# Side-chain swaps in a minibinder against a DUF488 domain-containing protein

Target, a DUF488 domain-containing protein: MNIKLKRTYDAPEANDGYRVLVDRLWPRGIKKENLHADEWAKTIAPTTECRKTFNHDPERFDSFVSTYTAELNSNPDAETFVEQLKKLDLTTVTLLFSDKDTKYNNAVVLKKWLESKLK

Starting minibinder: MLEGYSEEEVRQIKRFGERNYPNLSPRRRAIFERFLAEARRQYGDLPPAPASADPNANARAFRRLLASQ

Predicted structure:
């Protein structure tokens, strides 16, 4: 399974495959019919507390990785999400995120976590 | 012979399957193609669920189809 990352504000492409919104909040200014998400995995996004503590600060990213990974490891919905991806047996999954920082965001952490579970 | 699937669920499965068809494995494509044949017999040419529909509902309906296999 190939896991891609894409900002919610970037144009959809045919090779995006299965598009999953992985933020807890809906992206500002995007209507539901225009996001072209196949799923909104809201309950596996970072908790509000985890997101606020990170506060988009690259210097806090290592701490955020630890905290969010721990949340994913203990979240039954994250386990269910992995099993449901396996059942779908898709070639490509694209994680959609709204953060302007394409290096230091929740989707980067989730991608690595999914890769460790889907191997 | 779509016992247990509502007309809305059939439309949801069509939306998901048509959108994701190139990304499905051959086995999953075959399951979807059999579903389409059965849906056409029972309902004719139902349109897929609209783009404004809840994406989680479409995904759930398609996963339900796969689980029944």

The structures and binding outcomes here are all predictions, with no measured affinities behind them.

## R28Y and N56F

Binder R28 hydrogen-bonded to the backbone of target K87 and lay against D89, while binder N56 bonded to the backbone of target W40. The mutant ranked worse than the parent sequence. Y28 kept its bond, and F56 spread across the target's W26, K32 and A37 through W40. Those contacts apparently did not repay the hydrogen bonds lost at binder positions 19, 20 and 56.

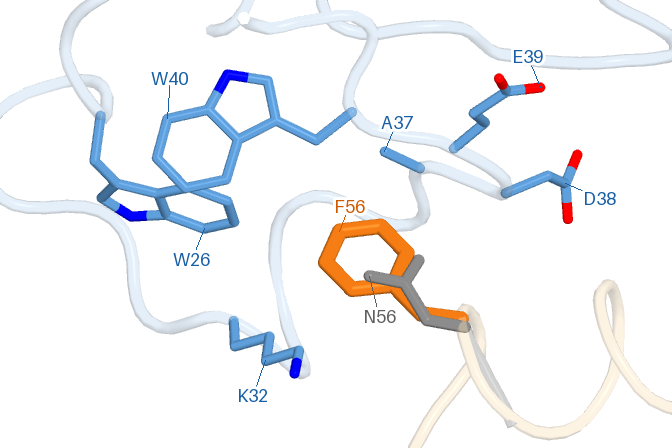
N56F near target W26, K32 and W40, with the old binder overlaid on the new pose (old side chain gray, new orange, target residues blue). Only one of the repeated predictions is pictured each time, with dashes for its possible hydrogen bonds; the text goes by what most predictions agree on, which may be fewer bonds.

## N23K and R63Q

Binder N23 nestled against target G17 and L90, hydrogen-bonding to the backbone of T91 and T92. Binder R63 formed a salt bridge with target E39 and touched Q84 and L88. Predicted affinity was far lower, and the model could not place the mutant reliably. Lysine may be a poor substitute for a short amide that bonds to backbone, though R63Q could share the blame.

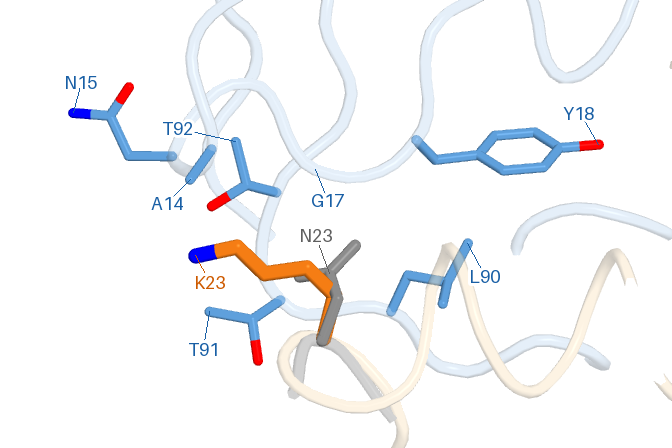
N23K overlaid on the earlier pose, near target G17, L90, T91 and T92.

## R28Q and A51R

Binder R28 bonded to the backbone of target K87, whereas loop residue A51 only grazed target K32 and E33. This pair was computed to be highly unfavorable. No dependable pose emerged, leaving no contacts to explain why.

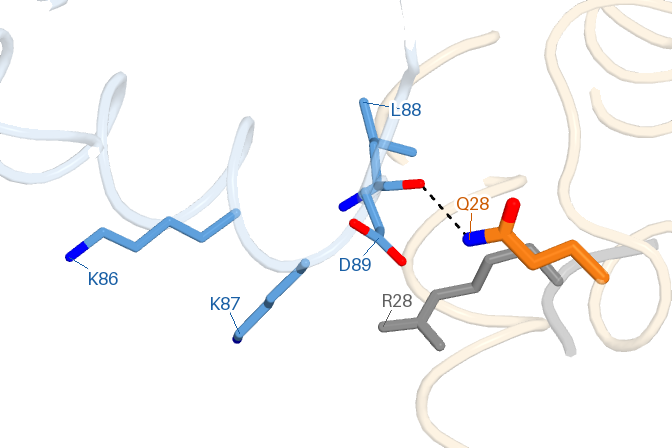
R28Q beside target K87, L88 and D89.

## N20S and R28I

These swaps removed binder N20's hydrogen bond to target D38 and binder R28's to K87. The ranking hardly moved, and the parent sequence stayed. S20 made only glancing contact, while I28 rested on target L88 and D89. Neither original side chain seemed essential.

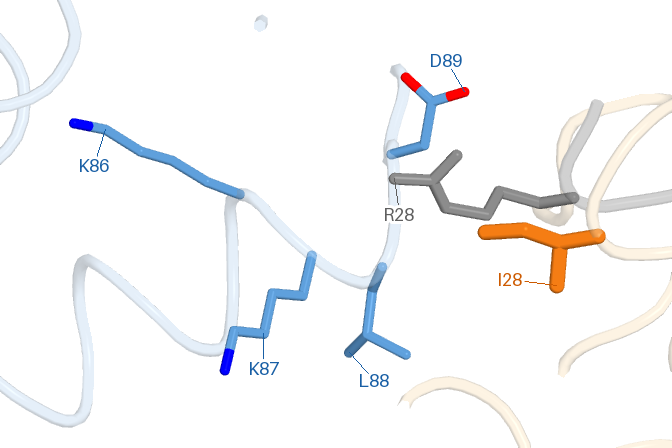
R28I beside target K87, L88 and D89.

## N23T and P55F

Binder N23 held the backbone of target T91 and T92, and binder P55 sat against target D38. The mutant was predicted to bind much worse. Its pose was uncertain, but threonine may be too short to reproduce the asparagine's bonds. Replacing proline could also have disturbed the binder's third helix.

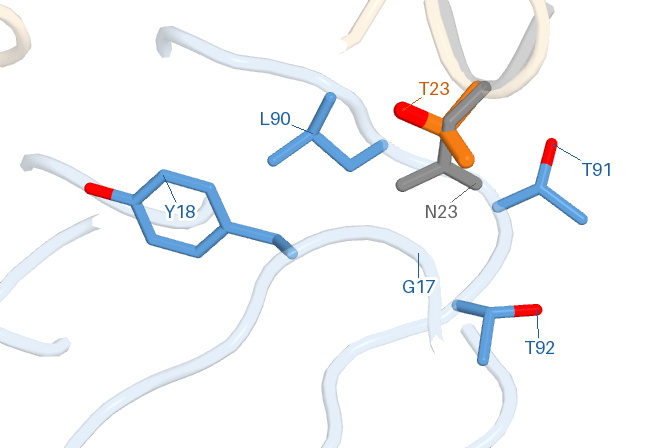
N23T overlaid on the earlier pose, near target L90, T91 and T92.

## S25T and A53K

In the binder's loops, S25 hydrogen-bonded to target D89 and A53 brushed target K32. The modelled interaction got far weaker, with no trustworthy pose. A new lysine near target K32 might be repelled, or branched threonine might strain its loop, but both are conjectures.

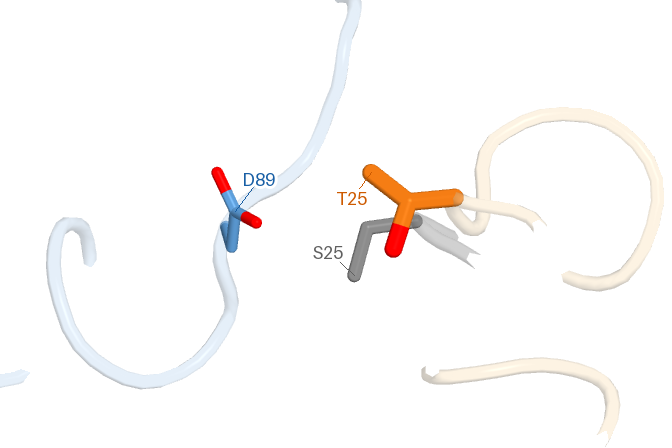
S25T next to target D89.

## S25H and R63L

Binder S25 bonded to target D89, and binder R63 paired with target E39 while leaning on Q84 and L88. This mutant ranked better and became the parent sequence. H25 scarcely reached D89, and L63 kept the Q84 and L88 contacts without the salt bridge. Nonpolar packing beside target L88 plausibly mattered more than the charge pair.

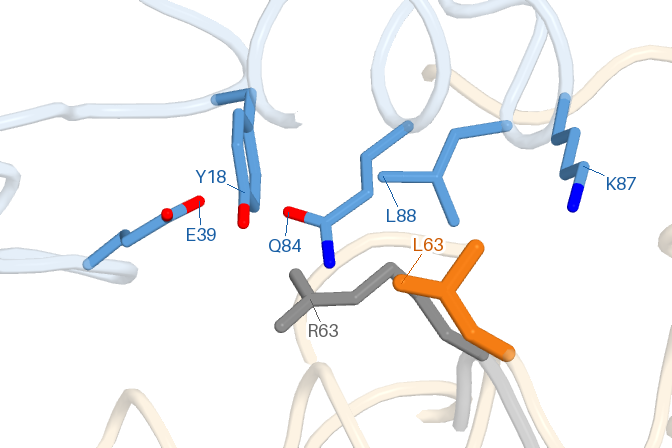
R63L among target E39, Q84 and L88.

## R28N and A59T

Binder R28 still bonded to the backbone of target K87, and binder A59 only skimmed target Y18. Predicted affinity was higher, so both swaps were carried forward. N28 bonded to the backbone of target L88, and T59 to target Y18 and the D38 backbone. Binder R27 also gained a salt bridge with target D89. The short polar side chains probably fitted the nearby bonding partners well, though their contributions could not be separated.

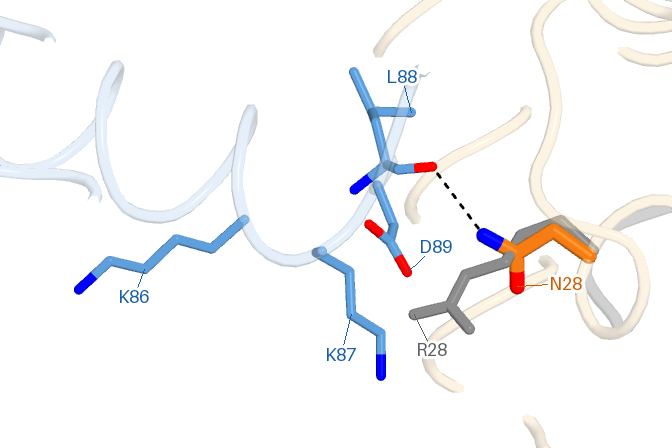
R28N beside target K87, L88 and D89.

## N56Y and L66T

Binder N56 touched target E39 and bonded to the W40 backbone, while binder L66 lay on target K87 and L88. Predicted binding was essentially unchanged, and neither swap was kept. Y56 bonded to target Q84 and, through its backbone, to D38, but T66 had no stable contact. Binder R27's salt bridge also disappeared. Gains and losses may have cancelled.

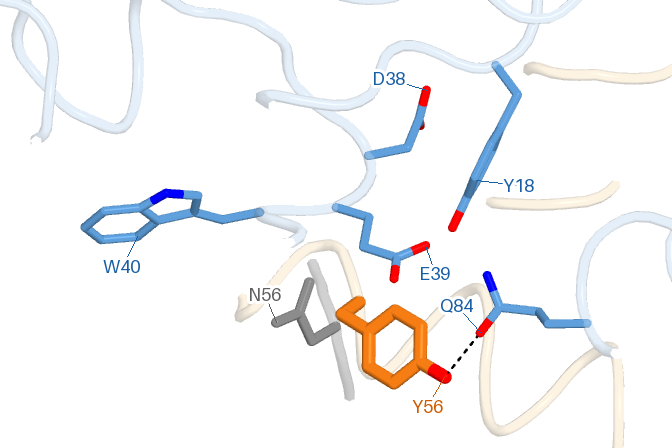
N56Y among target D38, E39, W40 and Q84.

## R19F and R27L

Binder R19 formed a salt bridge with target D38 and bonded to the H36 backbone, despite lying near the target's own R19. Binder R27 paired with target D89. The mutant ranked far worse. Neither replacement held a lasting contact, suggesting that nonpolar side chains were poor partners for these aspartates.

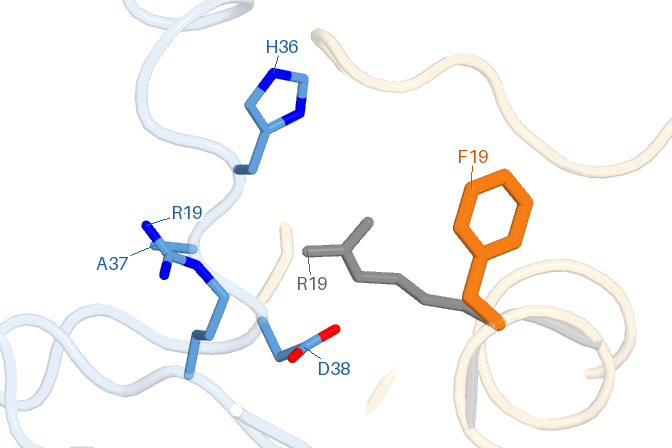
R19F near target R19, H36 and D38.

## F16I and H25Y

Binder F16 rested on target Y18 and L88, and binder H25 on target D89. The modelled interaction stayed about as strong, leaving the parent sequence in place. I16 touched target D38 instead, and Y25 reached both D89 and T91. Binder F62 picked up target L88, perhaps compensating for F16. Binder R27's salt bridge was again lost without a net penalty.

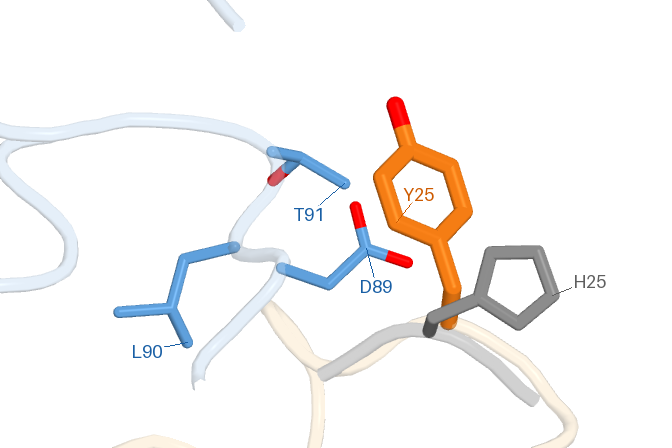
H25Y beside target D89, L90 and T91.

## F16V and R27I

Binder F16 covered target Y18 and L88, while binder R27 paired with target D89. Predicted affinity fell sharply. Neither V16 nor I27 engaged the target consistently. Valine may simply be too small. Since the R27 salt bridge had proved dispensable before, any harm from I27 might instead lie in the binder's own structure.

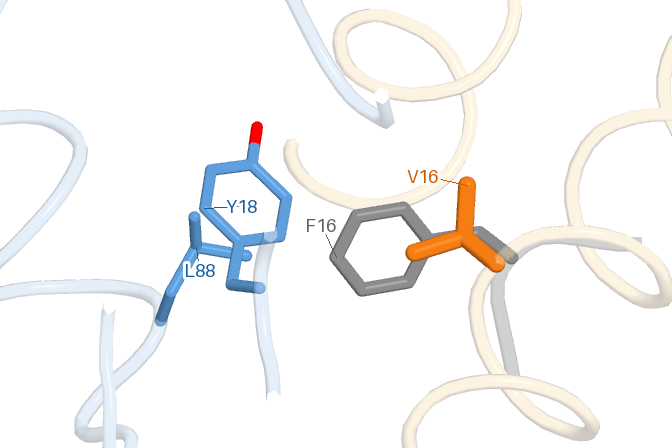
F16V near target Y18 and L88.

## H25S and N56E

Binder H25 lay against target D89, and binder N56 touched target E39 and bonded to the W40 backbone. The pair was computed to be favorable and entered the parent sequence. The restored S25 regained its hydrogen bond to D89, while E56 kept the asparagine's contacts. Binder R19 shifted away from target R19 and bonded to the backbone of target G17. The recovered bond and reduced repulsion may explain the gain.

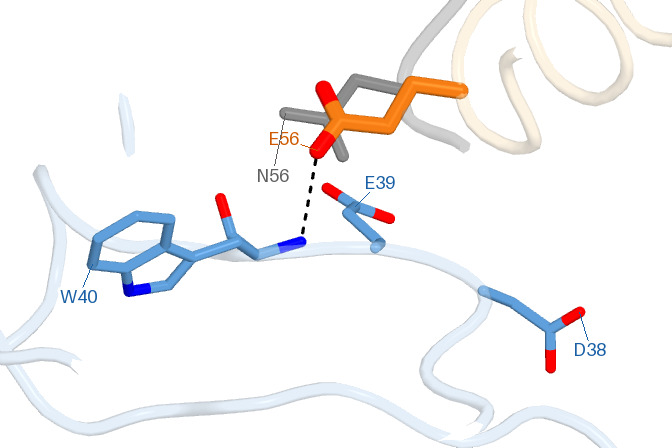
N56E beside target D38, E39 and W40.

## Y5L and L63R

Binder Y5 had no persistent target contact, whereas binder L63 sat on target Q84 and L88. This mutant was predicted to bind far worse. R63 recovered the salt bridge with target E39 and bonded to Y18, but it left L88, and binder T59 lost its own Y18 bond. That looked like a poor trade, although L5, still away from the target, could have affected the fold.

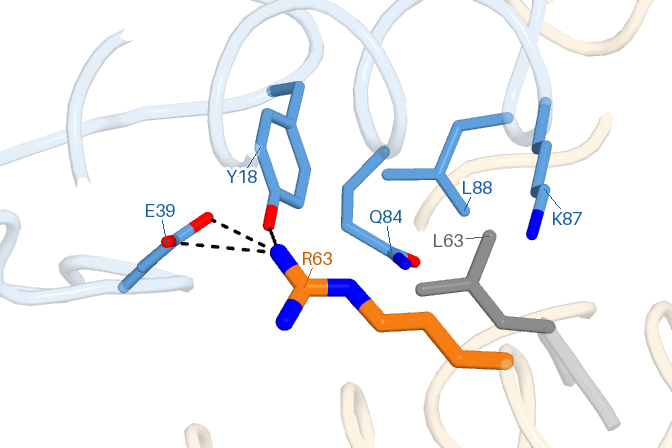
L63R among target Y18, E39, Q84 and L88.

## N20I and L63E

Binder N20 lightly touched target Y18 and L90, and binder L63 packed against target Q84 and L88. The modelled interaction got weaker. I20 settled on target G17, Y18 and L90, while E63 retained only L88. Binder N23 and T59 lost hydrogen bonds to target T91 and Y18, respectively. Placing a carboxylate beside the target's leucine, and near its E39, was probably costly.

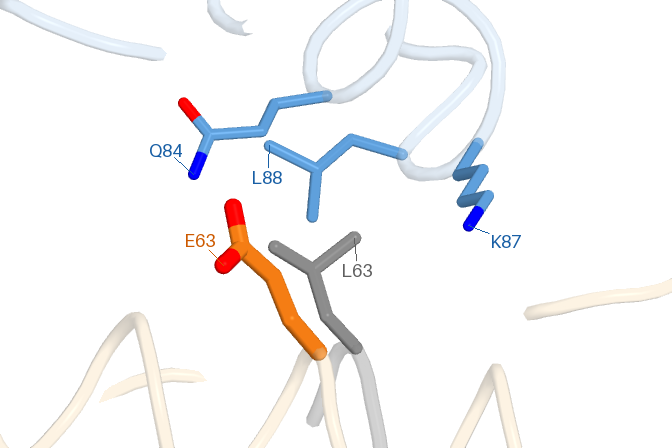
L63E near target Q84, K87 and L88.

## N20L and L66I

Binder N20 grazed target Y18 and L90, while binder L66 touched target L88. The mutant ranked about level with the parent sequence and was not adopted. L20 packed on target G17 and Y18, and I66 moved to K87. Binder N23 and S25 lost hydrogen bonds to target T91 and D89, respectively, which may have offset the added packing.

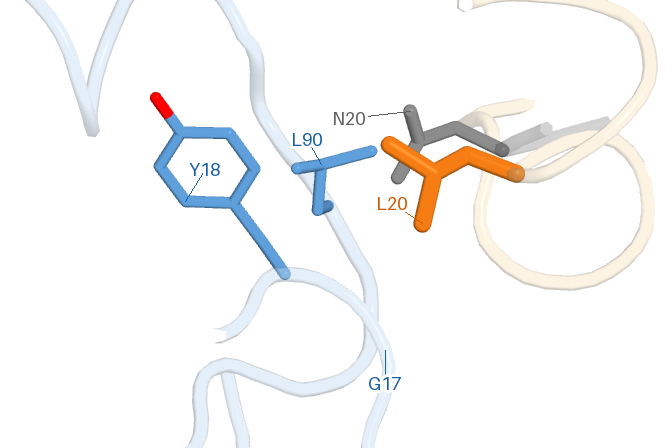
N20L beside target G17, Y18 and L90.

## The resulting design

The best design came from the H25S and N56E mutant: MLEGYSEEEVRQIKRFGERNYPNLSPRNRAIFERFLAEARRQYGDLPPAPASADPEANTRAFLRLLASQ

It carried R28N, N56E, A59T and R63L, with position 25 back to serine. It ranked far better than the start, and its interface was predicted with confidence.

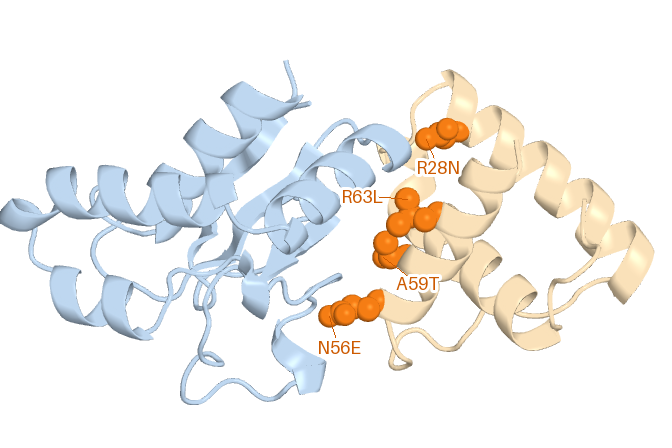
The final complex, with the target pale blue, the binder pale orange and side chains that differ from the start as orange spheres.

## What this target wants from a binder

The predictions favor nonpolar cover for target L88, supplied by binder F16, L63 and L66, with F16 also resting on target Y18. Leucine was the favored residue at binder position 63, where mutants carrying arginine, glutamine or glutamate fared worse.

Around that patch, they favor polar side chains with hydrogen-bond partners in reach. Binder N23 and N28 held the target backbone at T91 and T92 and at K87 and L88, respectively. Binder S25 bonded to target D89, T59 to Y18, and E56 to the W40 backbone. Binder R19 supplied a positive charge for target D38.

Binder positions 20 and 66 tolerated some variation, and aromatic swaps at 25 and 56 brought no predicted gain over the parent sequence when tyrosine or phenylalanine was used. The predictions argue against replacing binder N23, making positions 19 or 27 nonpolar, or shrinking F16 to valine. Because every swap was tested with a partner, these preferences remain inferences.